# Swaps in a minibinder against an AraC family regulator

The target is an AraC family transcriptional regulator from Bacillota, possibly a single domain of it.

Target sequence: MLKSMNEALDYIEAHLDGEIDNKELERITGTSIYHIRRMFSFLSGMSLGEYIRNRKLSNATFDLQHEGMNVTETAFKYGYESVDGFSRAFREWSGINPSEVKKNNMLKAFPKLSFQLKIQV

Starting binder sequence: SNLEVLVGPGRVVTFELVAEELEKYETPLEVLELYVIMAMVIGEDPEDVERERRKMEEIVEVGGVDVETAREEAMKALKEIVAQ

The two are predicted to dock like this:
């Protein structure tokens, strides 16, 4: 099960700039989205929705640091319906406005998770 | 035997954490649900996991045990899966 959960996390990572389809997560893991969310929440200590949000904002920080990505482009890349909505989410997560990332040399990151089973005898 | 699910970076799920989570539940059905999740996580043979799931369902749903008994049976059953 954890191997397929890691594959689901890889799918999520590859689709942070697009649609994350619950049916695809169910196909990858062979279980319902209800069980996927419960398993992820218990194992990780955070909701799947919060994880996805944090991964989007973490990748957004990297994109804002690089030349050629402005706040508007970054907001829409990660599926926000407005620049204001993105900016509010980003400030809540990072403590600064997206426009301040380069000026402040900000490097806040939230790590991609993985699962590994170890059993001691 | 001991259980460690490494949630990298920085988190480890052990039987202690499972027990703590089970203590939050007020119903045997909630206990069964976490048991099923953890049995899927640690089980190697799908047929053995399904057999143990049906045994736990029998205890909880048909047996009508209280939540304290359900917690004890779930922890026992999970530890047996790990010991295999």
């Amino acid at each position: 099960m954890l191997k397929s959960m890691n594959e689901a996390l890889d799918y999520i990572e590859a689709h942070l700039d697009g649609e994350i389809d619950n049916k695809e997560l169910e196909r990858i893991t062979g279980t319902s989205i209800y069980h996927i969310r419960r398993m992820f929440s218990f194992l990780s200590g955070m909701s799947l929705g919060e994880y996805i949000r944090n991964r989007k904002l973490s990748n957004a920080t990297f994109d804002l640091q690089h030349e050629g990505m402005n706040v508007t482009e970054t907001a829409f890349k990660y599926g926000y319906e407005s620049v204001d909505g993105f900016s509010r989410a980003f400030r809540e997560w990072s403590g600064i406005n997206p426009s301040e990332v380069k000026k402040n040399n900000m490097l806040k990151a939230f790590p991609k998770l993985s699962f590994q089973l170890k059993i001691q005898v | 035997s001991n259980l460690e699910v490494l949630v990298g970076p920085g988190r480890v799920v052990t039987f202690e954490l499972v027990a703590e989570e089970l203590e939050k539940y007020e119903t045997p059905l909630e206990v069964l649900e976490l048991y099923v999740i953890m049995a899927m996580v640690i089980g190697e043979d799908p047929e053995d996991v399904e057999r143990e799931r049906r045994k736990m369902e029998e205890i909880v749903e048909v047996g009508g045990v209280d939540v304290e008994t359900a917690r004890e049976e779930a922890m026992k059953a999970l530890k047996e899966i790990v010991a295999q």

All structures and binding effects described here are computed predictions, and none has been measured.

## Step 1: V18W/E33K/V41R

With V18W/E33K/V41R on the binder, predicted affinity falls far below that of the starting design. Before the swaps, binder Val18 in the first helix rests against target Phe42. In the binder's second helix, Glu33 forms a hydrogen bond with target Tyr34 and a salt bridge with target Arg38, while Val41 sits against target Leu2 and Met39.

The variant has no reliable placement, so its contacts are unknown. Tryptophan may crowd the interface, lysine may repel target Arg38, and arginine brings charge to a nonpolar patch, but these effects cannot be separated. The starting design remains the parent, the best design so far on which the next step builds.

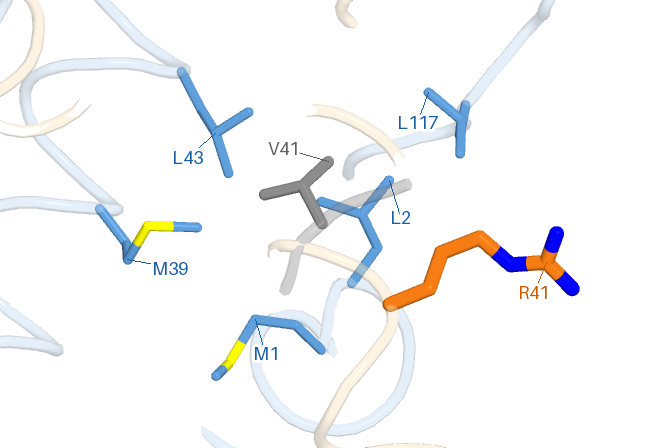
V41R with target Met1, Leu2, Met39, Leu43 and Leu117; in close-ups the old side chain is gray, the new one orange and target residues blue. Only one of the repeated predictions is pictured each time, with dashes for its possible hydrogen bonds; the discussion ignores those that don't recur across predictions.

## Step 2: E26D/E44D

E26D/E44D is predicted to leave the binder holding the target far less tightly. Binder Glu26 and Glu44 lie in loops, and neither keeps a stable contact with the target. Aspartate preserves their charge on a side chain one carbon shorter, yet the variant cannot be placed with confidence. The contacts do not explain the loss, and both swaps are dropped.

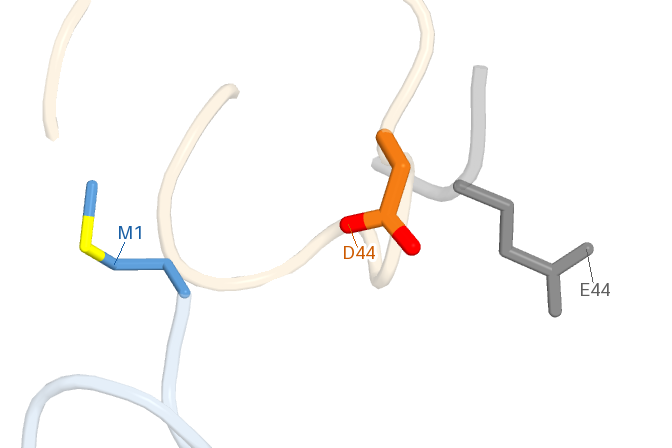
E44D with target Met1, the variant overlaid on the parent's pose.

## Step 3: N2Q/Y25V

Predicted binding with N2Q/Y25V worsens sharply. Binder Asn2, in the first strand, makes a main-chain hydrogen bond with target Gln120, and glutamine keeps it. Binder Tyr25, in a loop, only grazes target Arg38, and valine makes no lasting contact.

Elsewhere, binder Val41 gains contact with target Leu43, while binder Met40 loses target Met1. These small shifts do not readily account for so large a drop, and neither swap can be singled out. The parent stays.

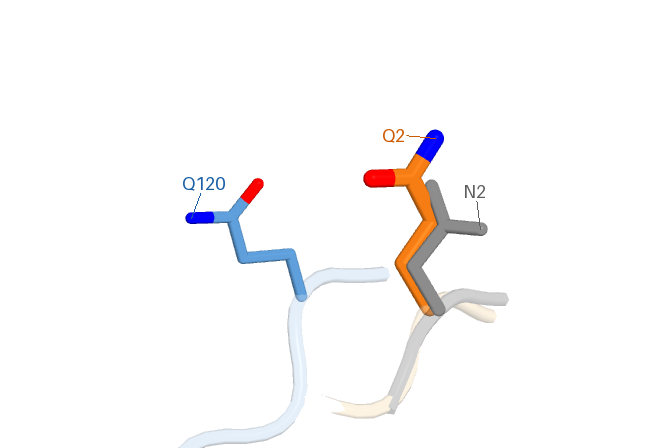
N2Q beside target Gln120.

## Step 4: G8S/K76E

The computed effect of G8S/K76E on binding is favorable. Binder Gly8, in the loop after the first strand, bonds through its backbone to that of target Ser114, and serine does the same. Binder position 76, in the fourth helix, has no stable target contact as either lysine or glutamate.

Serine is less flexible than glycine and may steady the loop, while the charge reversal may alter longer-range electrostatics. Both ideas are inferences, since the contacts are unchanged. The pair is carried forward in the new parent.

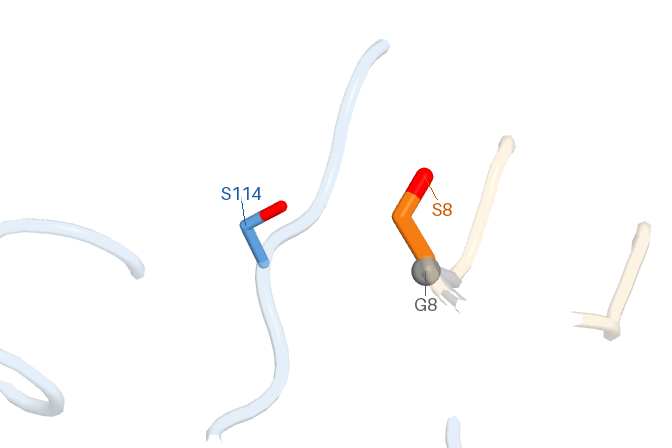
G8S beside target Ser114.

## Step 5: L17K

The predicted consequence of L17K is roughly preserved binding. Binder Leu17, in the first helix, leans on target Phe42, and lysine keeps that contact. Its long hydrocarbon stem can plausibly stand in for leucine while the charged tip reaches water. With no clear gain, the parent keeps leucine.

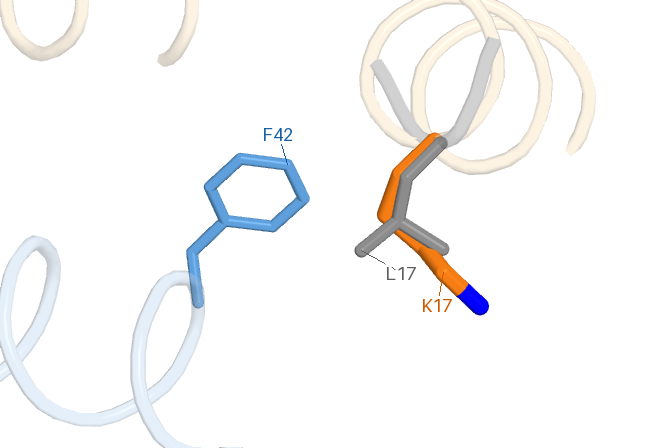
L17K beside target Phe42.

## Step 6: N2E/V5I/E21Q

With N2E/V5I/E21Q on the binder, modelled affinity decreases relative to the parent. Binder Glu2 keeps the backbone bond to target Gln120, and binder Gln21 lies against target Phe42 as glutamate does. In the binder's first strand, Ile5 retains valine's contact with target Leu43 and also reaches target Leu117.

Binder Glu4 gains packing against target Lys118, but binder Val7 loses target Ser44, and binder Met40 loses target Met1 and Met39. The larger isoleucine may shift how the binder sits, although any of the swaps could be responsible. None is kept.

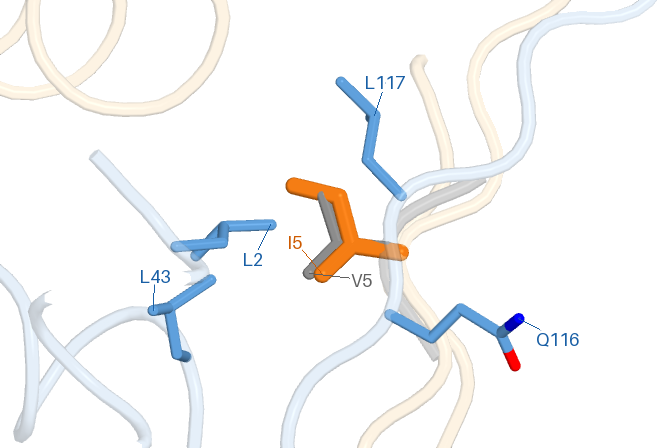
V5I with target Leu2, Leu43, Gln116 and Leu117.

## Step 7: E4T

E4T is expected to leave the binder gripping the target much less tightly. Binder position 4, in the first strand, pairs with the backbone of target Lys118 as either glutamate or threonine. The losses appear farther away: binder Val7 parts from target Ser44, and binder Glu33 loses its hydrogen bond to target Tyr34.

Threonine generally suits strands, so the cost may come from a change in how this particular parent settles onto the target. The local contacts offer no explanation. The parent is unchanged.

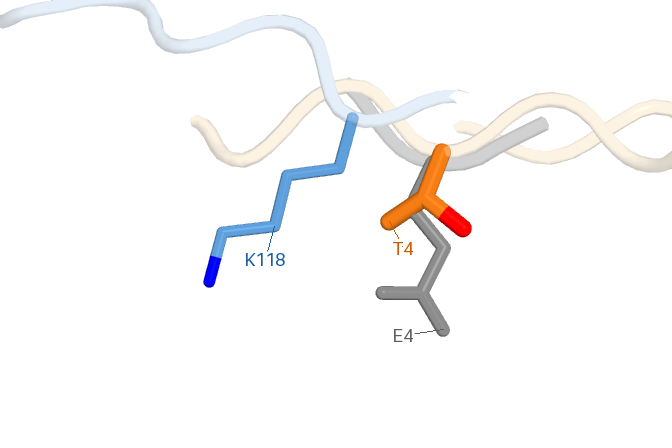
E4T beside target Lys118.

## Step 8: E4T/V12I/E44D

Modelled binding with E4T/V12I/E44D worsens greatly. In the parent, binder Glu4 pairs with target Lys118, while the binder's Val12 in the second strand and Glu44 in a loop have no persistent target contact.

No dependable bound structure emerges for the variant. E4T is already costly alone in this parent, and E44D also features in the loss at step 2, but the share of each swap here is unknown. All are discarded.

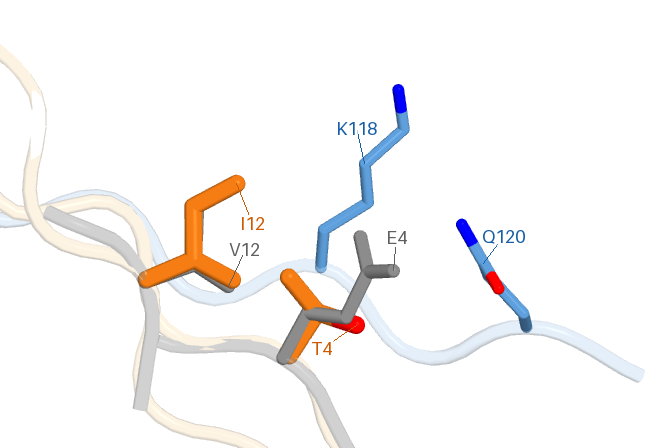
E4T and V12I with target Lys118 and Gln120.

## Step 9: E4N/S8A/R11A

The predicted effect of E4N/S8A/R11A on binding is strongly detrimental. In the parent, binder Glu4 and Ser8 make main-chain bonds to target Lys118 and Ser114, respectively. Binder Arg11, in the second strand, hydrogen-bonds to the backbone of target Phe42 and Leu43 and lies along target Leu43 and Ser44.

Arginine is well suited to the exposed carbonyls at the end of a helix, and alanine cannot replace those bonds. This is a plausible cause, but the variant's placement is uncertain and R11A is not tested alone. The parent stands.

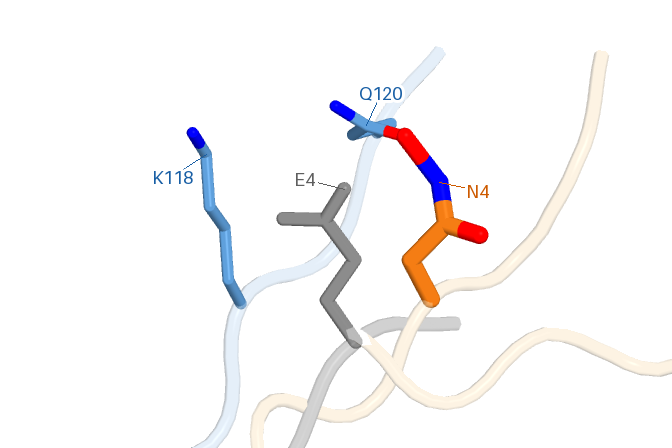
E4N with target Lys118 and Gln120.

## Step 10: G43L

The computed consequence of G43L is strengthened binding. Binder Gly43, in the loop after the second helix, makes no stable target contact, whereas leucine brushes target Met1. Binder Ile37 also gains contact with target His35.

The direct touch is light, so the benefit may come partly from better seating of the neighboring binder helix. G43L joins the parent.

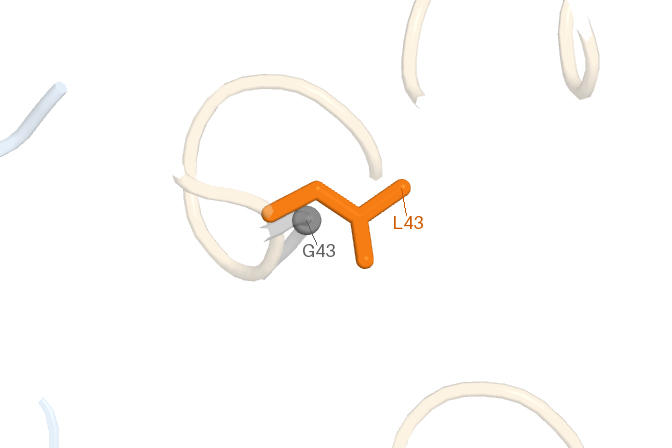
G43L, with no target residue close enough to be drawn.

## Step 11: E4T/P9D/V18I

With E4T/P9D/V18I on the binder, predicted affinity increases relative to the parent. Binder Thr4 keeps the backbone bond to target Lys118, and binder Ile18 meets target Phe42 as valine does. In the binder's loop, Pro9 touches target Pro111, whereas Asp9 lies against target Leu113.

Nearby contacts rearrange. Binder Ser8 gains a hydrogen bond to the backbone of target Lys112, binder Val5 reaches target Leu2, and binder Val7 trades target Leu43 for Leu113. Binder Leu6 loses its packing against target Gln116.

Removing proline may free the loop to follow the target more closely, though no swap can be credited alone. E4T, costly by itself in step 7, is accommodated in this different setting. All three swaps are carried forward.

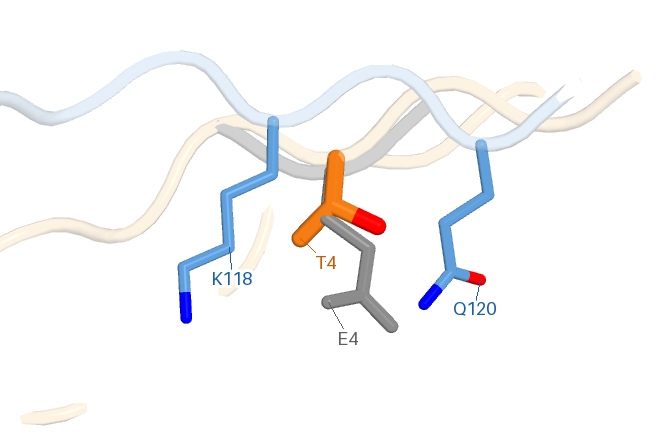
E4T with target Lys118 and Gln120.

## Step 12: I37W

I37W is predicted to leave the binder far more loosely bound. Binder Ile37, in the second helix, nestles among target His35, Arg38 and Met39. Tryptophan keeps these neighbors and adds a hydrogen bond to the histidine.

However, binder Glu33 loses its bond to target Tyr34, binder Met40 loses target His35, and binder Val5 loses target Leu43. The bulky ring probably wedges the surfaces apart, costing more than the new bond returns. Isoleucine stays.

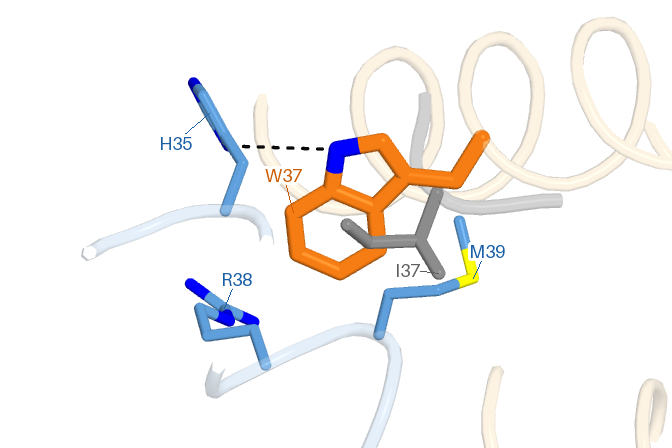
I37W with target His35, Arg38 and Met39.

## Step 13: L17M/E33D/L34F

Computed binding with L17M/E33D/L34F holds at about the parent's level. Binder position 17 now only skims target Phe42, as leucine or methionine, and binder Phe34 takes over leucine's contact with the same ring. Binder Asp33 keeps the hydrogen bond to target Tyr34 and forms a salt bridge with target Arg38, which the parent's glutamate no longer makes. Binder Leu3 also reaches target Leu117.

The added contacts bring no clear net benefit, perhaps because these swaps broadly conserve chemistry or offset one another. The parent is retained.

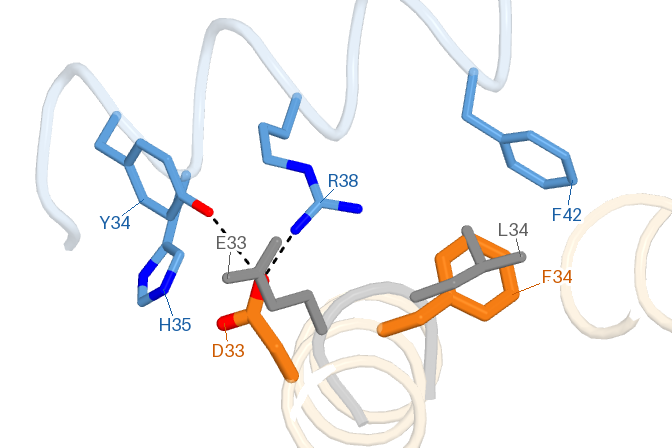
E33D and L34F with target Tyr34, His35, Arg38 and Phe42.

## Step 14: Y25F

The modelled effect of Y25F on binding is about neutral. Binder Tyr25 has only a glancing contact with target Arg38, and phenylalanine has no consistent one. The hydroxyl therefore seems to contribute little. The swap is not adopted.

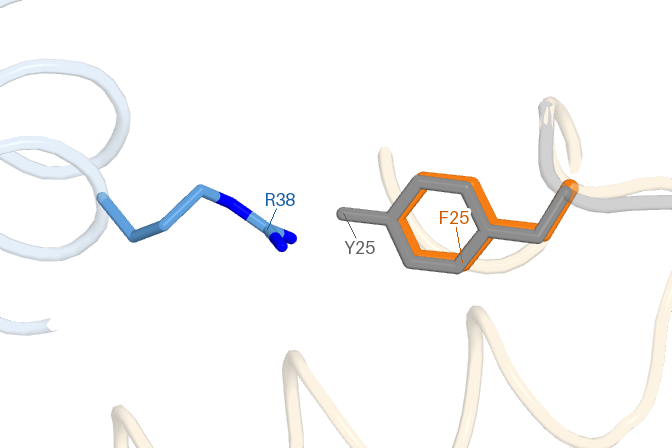
Y25F with target Arg38.

## Step 15: V5M

The predicted consequence of V5M is greatly weakened binding. Binder Val5 fits among target Leu2, Leu43 and Phe115. Methionine keeps target Leu43 and reaches Leu117 but gives up the other two. Binder Leu3 gains target Leu117, while binder Ile37 loses target His35.

Compact, branched valine favors a strand and appears to fit this hydrophobic patch better than a long, flexible chain does. The parent keeps valine.

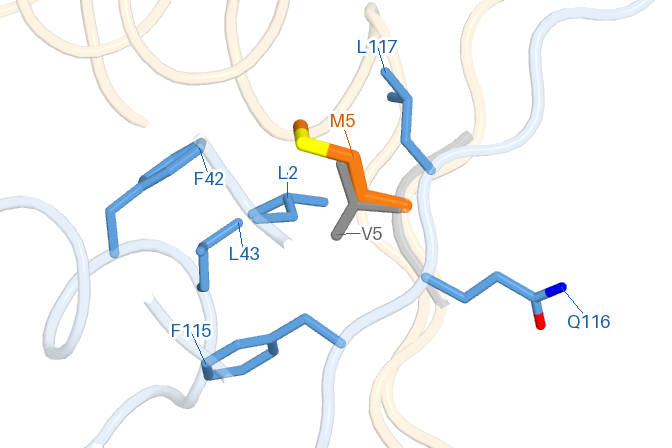
V5M with target Leu2, Phe42, Leu43, Phe115, Gln116 and Leu117.

## Step 16: D9Y

With D9Y on the binder, computed affinity decreases relative to the parent. Binder Tyr9 preserves aspartate's contact with target Leu113 and adds a hydrogen bond to the backbone of target Ser44. Binder Arg11 also gains contact with target Gly45.

These gains do not explain the decline. A small polar residue may simply suit the loop's shape better. Aspartate stays.

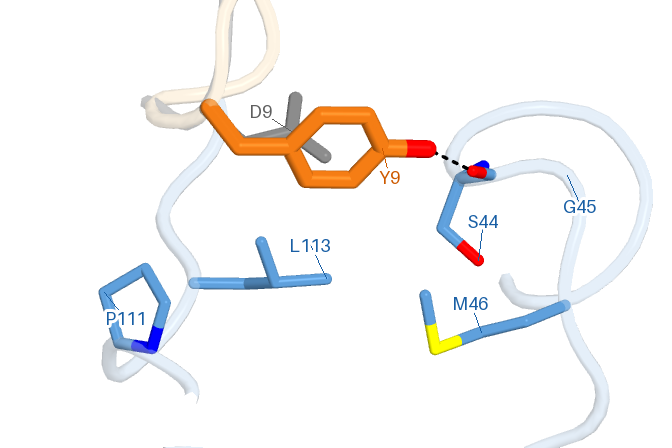
D9Y with target Ser44, Gly45, Met46, Pro111 and Leu113.

## The design with E4T/G8S/P9D/V18I/G43L/K76E

The best design overall is the one from step 11, which is predicted to bind far better than the start and has a confidently modelled interface.

Final binder sequence: SNLTVLVSDGRVVTFELIAEELEKYETPLEVLELYVIMAMVILEDPEDVERERRKMEEIVEVGGVDVETAREEAMEALKEIVAQ

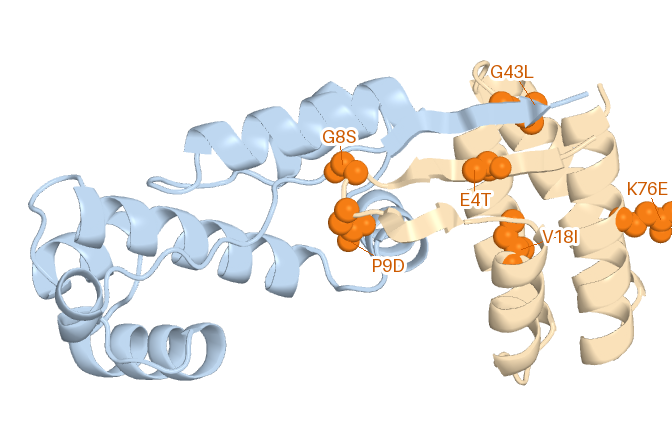
The whole final complex, with the target pale blue, the binder pale orange and side chains that differ from the start as orange spheres.

## What this target wants from a binder

The predictions favor a binder strand that pairs with the target's own, with binder positions 2, 4, 6 and 8 bonding to the backbone of target Gln120, Lys118, Gln116 and Ser114. Between them, compact hydrophobic side chains do the packing: binder Val5 against target Leu2, Leu43 and Phe115, and binder Val7 against target Leu113 and Phe115. The favored binder loop carries small polar Ser8 and Asp9, although both arrive alongside other swaps.

Target Phe42 is surrounded by mostly nonpolar binder residues, namely Val13, Ile18, Leu34 and Met38, together with Glu21, while binder Arg11 bonds to the end of that target helix. On the binder's second helix, the predictions favor an acid at 33 for target Tyr34 and moderately sized hydrophobic residues at 37, 40 and 41 around target Met39, followed by leucine at binder loop position 43.

The clearest things to avoid are larger side chains where smaller ones already fit: methionine at binder position 5, tyrosine at 9 and tryptophan at 37. Positive charge at binder 33 or 41, removal of binder Arg11 and shortening of binder Glu44 are suspect only from combined swaps. An extra hydrogen bond does not ensure better predicted binding, and a swap such as E4T has to be judged in the sequence that carries it.